Scientist: The target is a methylmalonyl-CoA mutase domain-containing protein, with this sequence: MKTVAARGEGIDEVVEALEKHRAWMEEHGVLTERRLARASQEIETIAVTALRRRIGDLHGDRRLSALAERIVAGELDPYRAADSLVEGVTEG

The starting design is an 87-residue minibinder: DKAKKIVDKIMKRIQKAFGKEMKKIMKEMKKIKKKMKKAKKAKKKKKKAKKLAKLKKKMAENAIIINLLPKILNKVMRKLKKKMKKS

This is the structural model for those sequences.
Amino acid sequence: MKTVAARGEGIDEVVEALEKHRAWMEEHGVLTERRLARASQEIETIAVTALRRRIGDLHGDRRLSALAERIVAGELDPYRAADSLVEGVTEG
Amino acid sequence: DKAKKIVDKIMKRIQKAFGKEMKKIMKEMKKIKKKMKKAKKAKKKKKKAKKLAKLKKKMAENAIIINLLPKILNKVMRKLKKKMKKS
């Protein structure tokens, strides 16, 4: 759990940021088409940034590095390697 | 419905960005392989082989991440759908 900040917070952080933005729009009671389009772009930026941070946090991760070495050696494929990581990355 | 379109657009942007990065890595690997064939000194050849191995590992890491992205996005989508249906 202590290193979970890099593993799990990325998904929850993305969801929280998106919900906070949606809630703000509902709280103010104004959703014009122009504001909706801008809000959508902001949601995209937040989600992309959060996902890039989570992926960047995996950079240097010993599990990612070890799985990559197995793929290079022909012992594993990326899809199965991703399955091994998905629970640790999304659960936190 | 609009939330789904936004998430799909984000996924396509991310996949495109990683695809471009992997193409750049593949180009660099081809250049290094070409230079290795031209290298006449064992020391230079060994240095280029180390660089190639590092790029191979980087490609494998990116491939894992690319396969991980849809799995993460699916979980984000499920959480967003639950919150949107409550409103």

What is the site like?

Colleague: It is almost entirely helical. Nonpolar target residues such as Val48, Leu51, Ile55, Leu64, Ile71 and Val86 lie among charged ones, including Glu44, Arg52, Arg54 and Glu69. Structures and effects on binding alike are evaluated by computer here, not measured.

Scientist: The first candidate makes K58H and V76K in the binder's second helix. What do the old residues touch?

Colleague: That is unclear, because the starting design cannot be placed reliably on the target. The pair is predicted to be neutral. Placement remains uncertain, and the start stays as the parent sequence, the best design so far.

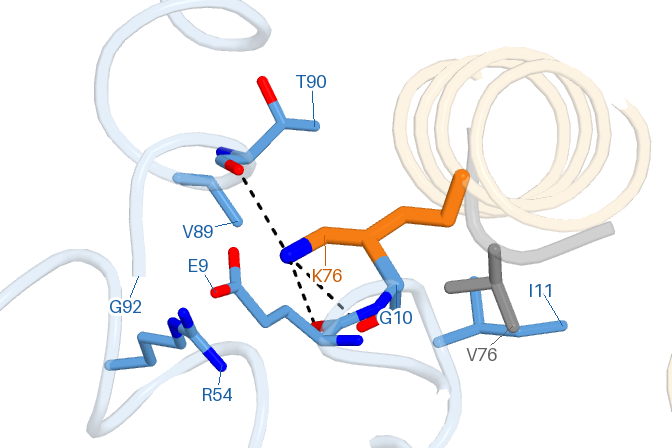
V76K near target Arg54, Val89 and Thr90, with the old binder laid onto the new pose, the old side chain gray, the new one orange and target residues blue. Only one of the repeated predictions is pictured each time, with dashes for its possible hydrogen bonds; the text follows the consensus of the predictions, so the two can differ.

Scientist: What about K75R, in the same helix?

Colleague: Binder Lys75 has no assignable partners, and the change is predicted to be tolerated, without gain. Arg75 rests against target Val86 and Thr90 and hydrogen-bonds to the latter, but the parent sequence stays as it is.

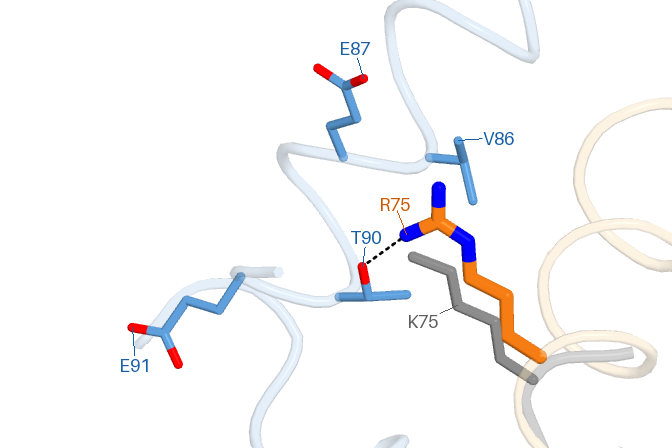
K75R beside target Val86, Glu87, Thr90 and Glu91.

Scientist: I14E puts a negative charge into the first helix. Does that register?

Colleague: The contacts of binder Ile14 are undefined, and binding is predicted to be about unchanged. The glutamate version has no dependable placement either, and it is set aside.

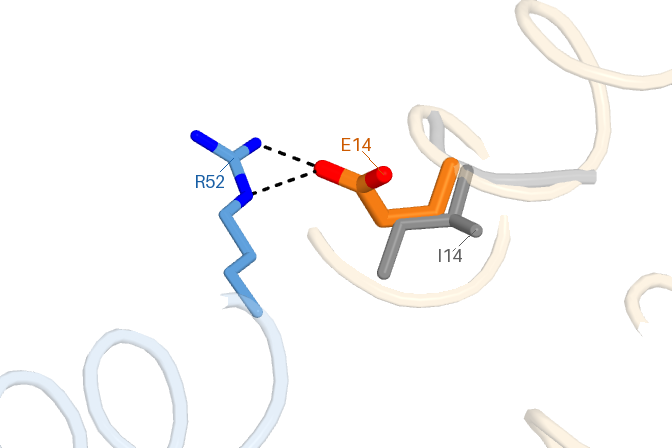
I14E near target Arg52, with the old binder overlaid on the new pose.

Scientist: And two conservative changes in the second helix, K57R and I64L?

Colleague: Neither old residue has trustworthy contacts. Together the changes are predicted to impair binding, so they are dropped. With no reliable structure, the loss cannot be explained or assigned to either one.

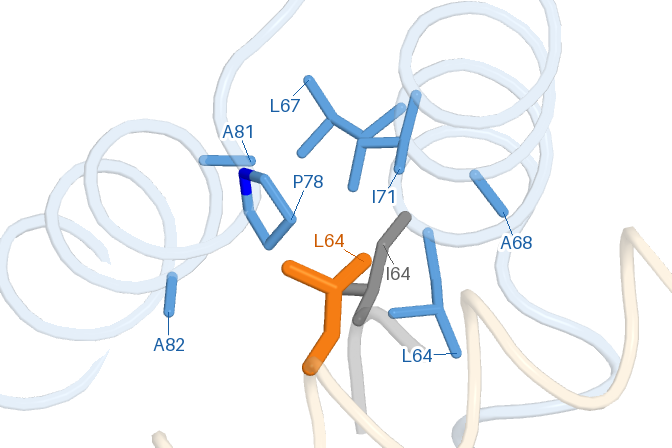
I64L among target Leu64, Leu67, Ala68, Ile71 and Ala81.

Scientist: K9Q removes a positive charge from the first helix. What follows?

Colleague: Binder Lys9 has no known partner at this stage. Glutamine is predicted to make little difference, leaves the binding arrangement unresolved and is not kept.

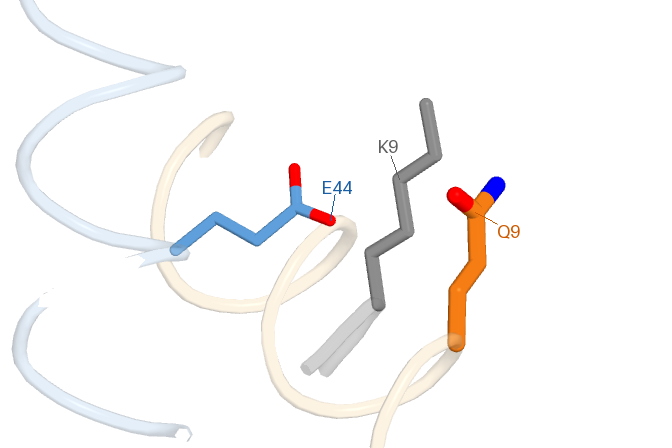
K9Q beside target Glu44.

Scientist: What about K83L, late in the second helix, with S87A in the tail?

Colleague: Neither original side chain can be located against the target. The pair is predicted to be tolerated, but the pose is still uncertain and the parent sequence stands.

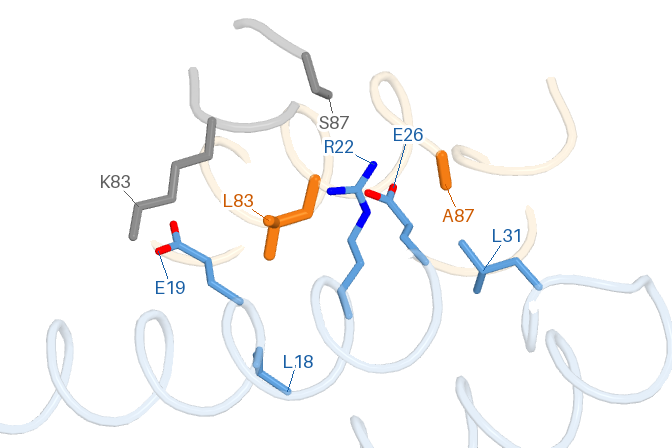
K83L and S87A near target Leu18, Glu19 and Arg22, with the old binder overlaid.

Scientist: At the other end, D1S replaces the aspartate just before the first helix.

Colleague: Binder Asp1 likewise has no defined contacts. This change is predicted to improve binding and enters the parent sequence. The binder now has a credible pose, yet Ser1 makes no consistent contact with the target, so the contacts do not explain the gain.

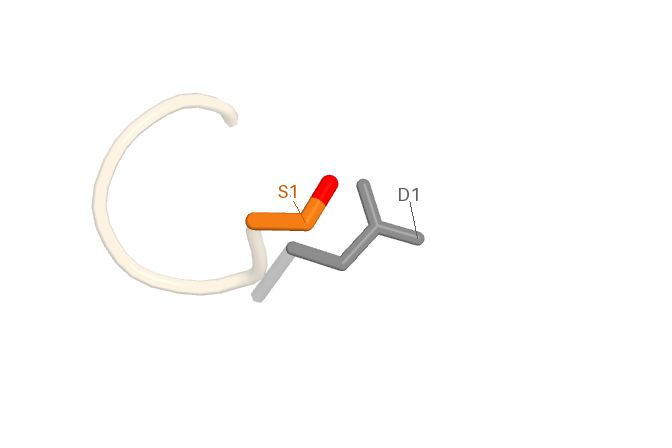
D1S with the old binder overlaid and no target residue close enough to draw.

Scientist: On that background, what does I64L do alone?

Colleague: Binder Ile64 nestles among target Leu64, Leu67, Ala68, Ile71 and Ala81. Leucine is predicted to be damaging and is rejected, with the placement becoming unreliable again. The two side chains are similarly hydrophobic but branch differently, so this pocket probably selects for shape. That fits the earlier loss alongside K57R.

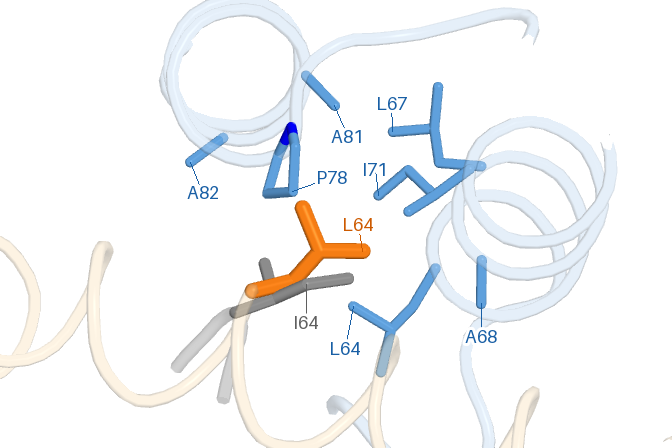
I64L surrounded by target Leu64, Leu67, Ala68, Ile71 and Ala81.

Scientist: How does I10S fare, in the first helix?

Colleague: Binder Ile10 lies against target Glu44 and Val48. Serine is predicted to be tolerated, though it is not adopted. It loses Val48 but hydrogen-bonds to Glu44, while binder Lys75 picks up target Val86. These gains may offset the lost nonpolar contact.

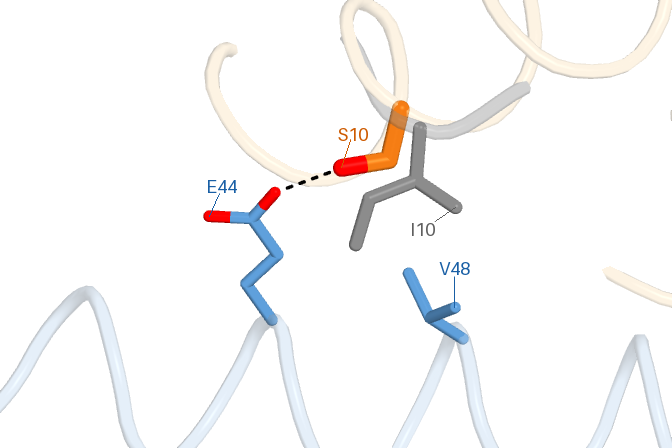
I10S beside target Glu44 and Val48, with the old binder overlaid.

Scientist: Suppose K2Y, in the first helix, is combined with K75R.

Colleague: Binder Lys2 only grazes target Leu36, and Lys75 touches target Thr90. The combination is predicted to be advantageous, and both changes are carried forward. Tyr2 rests on target Ser40, while Arg75 contacts target Val86 and Thr90 and hydrogen-bonds to the Val86 backbone. Binder Ile72 also gains target Val89. The larger side chains may secure both helices, but neither change is isolated on this parent sequence.

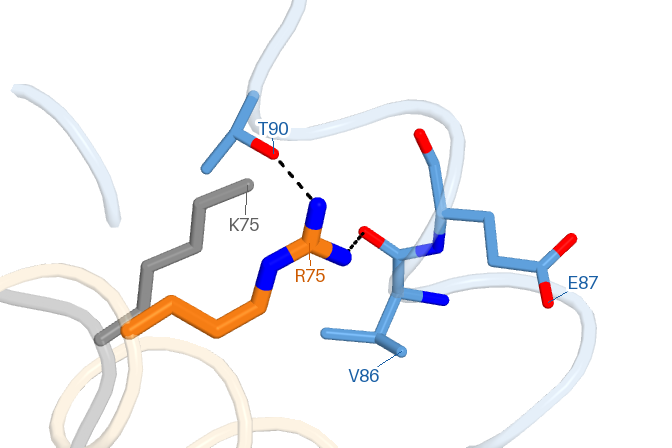
K75R near target Val86, Glu87 and Thr90, with the old binder overlaid.

Scientist: L68V shortens a side chain in the second helix. What happens?

Colleague: Binder Leu68 meets target Ala82, Leu85 and Val86. Predicted binding is about the same with valine, which keeps those partners and adds target Leu58. Elsewhere, binder Ile14 gains target Leu51, but binder Ile72 loses target Leu51 and Val89, and binder Val76 loses target Ala47. It looks like an even trade, and Leu68 stays.

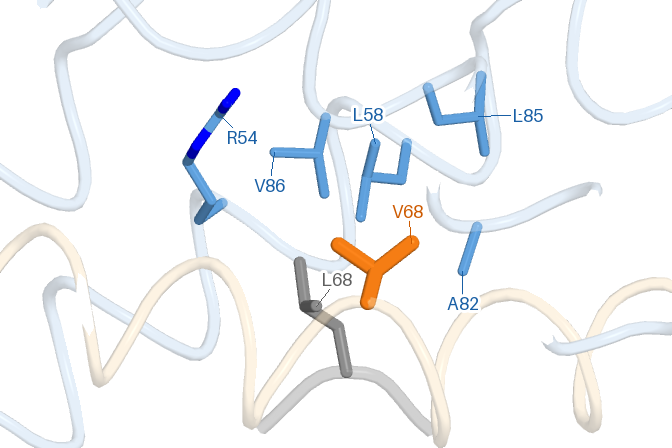
L68V among target Leu58, Ala82, Leu85 and Val86.

Scientist: And I72M, one turn along?

Colleague: Binder Ile72 touches target Ala50, Leu51, Arg54 and Val89. Methionine is predicted to improve binding and joins the parent sequence. It gives up Ala50, keeps the others and reaches target Ile55 and Leu58, probably because a longer, flexible side chain follows this nonpolar surface better. Binder Arg13 and Phe18 gain target Val48 and Ile55 respectively, and binder Lys79 hydrogen-bonds to the backbone of target Gly92. A salt bridge from binder Lys71 to target Asp83 is lost.

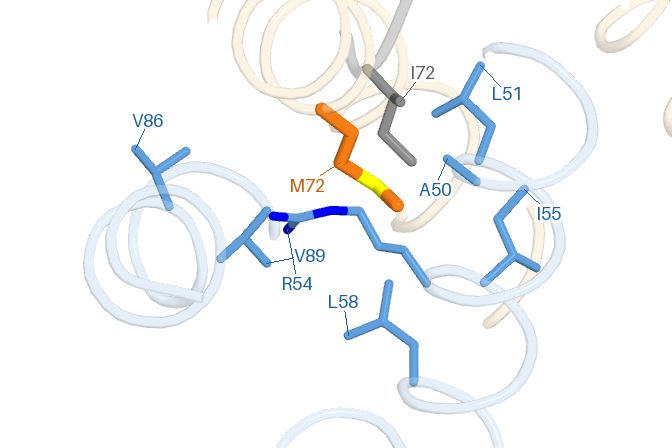
I72M among target Leu51, Arg54, Ile55, Leu58 and Val89.

Scientist: What if I10S and L68V now come together?

Colleague: Binder Ile10 now covers target Glu44, Ala47 and Val48, and Leu68 still meets target Ala82, Leu85 and Val86. The pair is predicted to be severely damaging and is discarded. Val68 again adds target Leu58, but Ser10 retains only Glu44. The binder shifts, parting its Tyr2 from target Ser40, which suggests a loosened first helix. Changes tolerated separately on earlier backgrounds need not stay harmless.

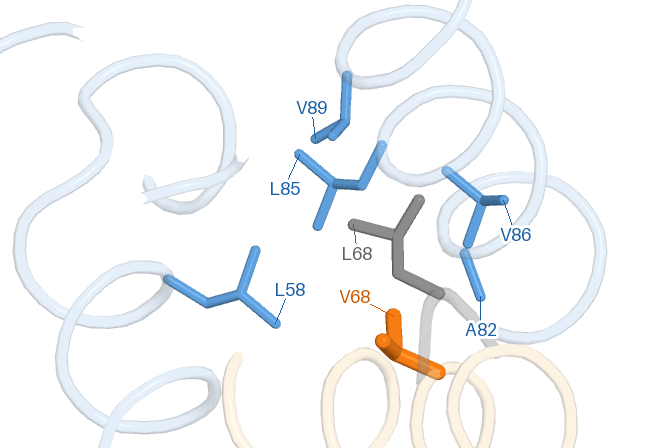
L68V near target Leu58, Ala82, Leu85, Val86 and Val89.

Scientist: How about I10S with K83L?

Colleague: Binder Ile10 has those same partners, while Lys83 has no lasting one. This candidate is predicted to impair binding and is not kept. In a shifted pose, Ser10 touches target Ile43, Leu83 just brushes target Val15 and Glu19, and binder Tyr2 again leaves target Ser40. Displacement of the first helix may be the cost, though this pair alone cannot show which change is responsible.

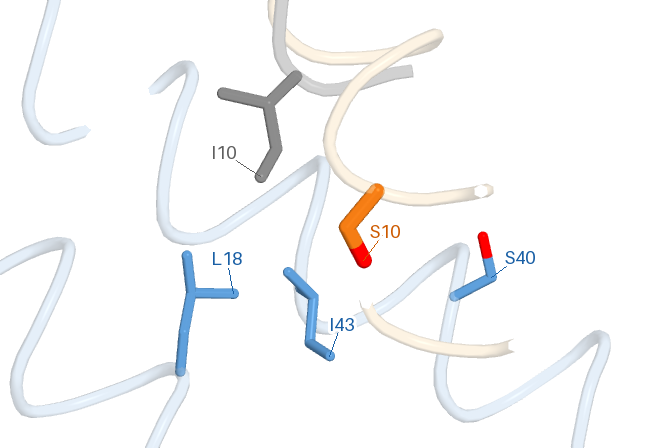
I10S near target Leu18, Ser40 and Ile43, with the old binder overlaid.

Scientist: And I10S by itself, on this parent sequence?

Colleague: Replacing the isoleucine that covers target Glu44, Ala47 and Val48 is predicted to impair binding greatly, so Ile10 stays. Ser10 hydrogen-bonds to Glu44 and still touches Val48, but the binder moves. Its Tyr2 loses target Ser40, and its Lys9 loses a salt bridge to target Glu44. Serine alone thus suffices for a large loss. Since it is tolerated earlier, the need for bulk here seems to depend on the arrangement reached with the later changes.

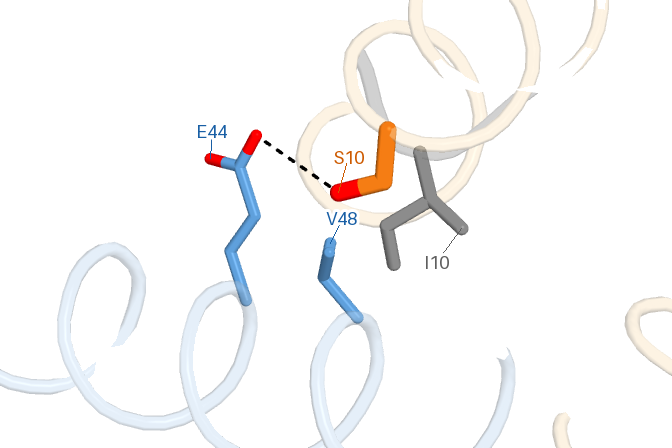
I10S against target Glu44 and Val48, with the old binder overlaid.

Scientist: What do I14K and L73A do, one in each helix?

Colleague: Binder Ile14 lightly skims target Val48, Leu51, Arg52 and Ile55, and Leu73 leans on target Leu51. The changes are predicted to be highly damaging and are rejected. Lys14 touches Ile55 but brings its positive charge near Arg52, while Ala73 has no stable contact. Binder Arg13 also loses its salt bridge to target Glu44. Repulsion and lost packing are both plausible causes, and they cannot be separated here.

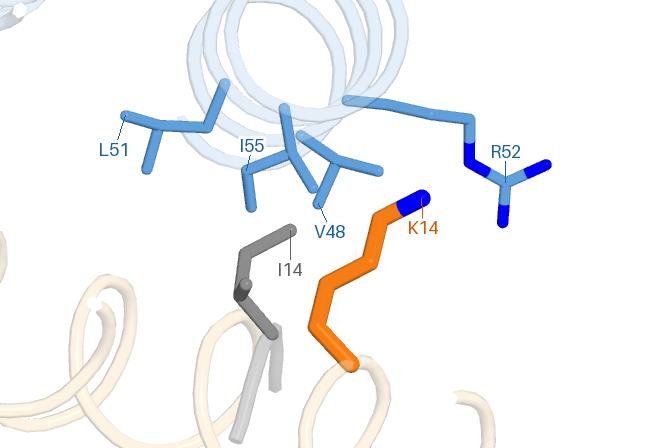
I14K facing target Val48, Leu51, Arg52 and Ile55.

Scientist: And I14V with K86M, at the end of the second helix?

Colleague: Binder Ile14 makes those same light contacts, and Lys86 has no regular partner. The pair is predicted to be tolerated, leaving the parent sequence in place. Val14 sits against target Leu51, and Met86 stays unengaged. Binder Ser1 gains a hydrogen bond to target Glu19 as binder Lys79 loses its bond to target Gly92. Valine probably preserves enough nonpolar character for this patch.

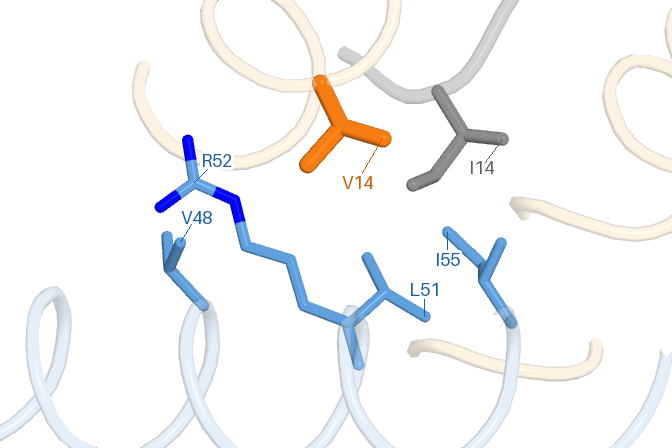
I14V facing target Val48, Leu51, Arg52 and Ile55.

Scientist: A60Y adds an aromatic ring to the second helix. How does it fare?

Colleague: Binder Ala60 fits against target Ala68 and Ile71. Tyrosine is predicted to impair binding sharply and is not adopted. The binder takes a different pose, with Tyr60 on target Leu64 and Ala68. The likely reason is that the helices approach too closely here to admit a ring.

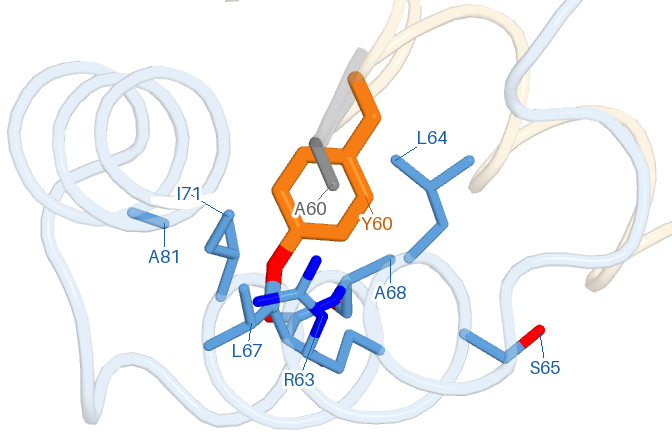
A60Y near target Leu64, Ala68 and Ile71, with the old binder overlaid.

Scientist: What about K56M, a turn earlier?

Colleague: Binder Lys56 lies against target Val72. Methionine is predicted to be very damaging, so lysine remains. Met56 contacts target Leu67, Ile71 and Ala81 in a different pose. Those residues otherwise hold binder Ile64, so the new hydrophobic side chain may compete for that pocket.

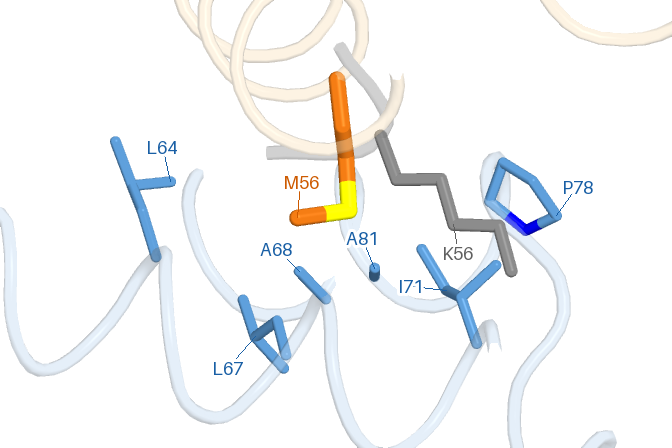
K56M near target Leu67, Ile71 and Ala81, with the old binder overlaid.

Scientist: Which design is best overall?

Colleague: The one carrying D1S, K2Y, I72M and K75R. It is predicted to bind far better than the start, with a confidently modelled interface. Its sequence is: SYAKKIVDKIMKRIQKAFGKEMKKIMKEMKKIKKKMKKAKKAKKKKKKAKKLAKLKKKMAENAIIINLLPKMLNRVMRKLKKKMKKS

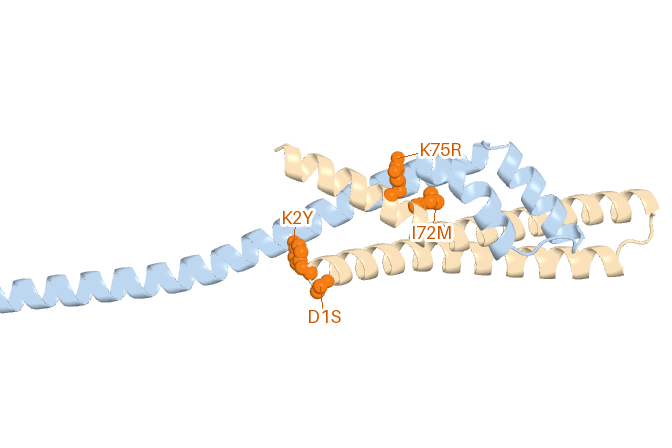
The final complex, with the target pale blue, the binder pale orange and side chains that differ from the start as orange spheres.

Scientist: So what does this target want from a binder?

Colleague: The predictions favor a nonpolar face along the binder's second helix, with closely matched shapes. That means a small Ala60 against target Ala68 and Ile71, and isoleucine at binder position 64 in the adjoining pocket. It also means an aliphatic residue at binder position 68, a flexible Met72 reaching target Ile55 and Leu58, and Leu73 on target Leu51. Long, charged side chains flank this face: binder Lys56 on target Val72, Lys57 paired with target Glu69, and Arg75 hydrogen-bonded, in the final model, to the backbone of target Thr90.

On the binder's first helix, they favor Tyr2 by target Ser40, Ile10 over target Ala47 and Val48, and positive Lys9 and Arg13 around target Glu44, with a modest nonpolar residue at position 14.

They argue against leucine at binder position 64, a bulky ring at 60, methionine at 56 and, once the interface is developed, serine at 10. They also disfavor placing a positive charge at binder position 14, beside target Arg52, while trimming binder Leu73.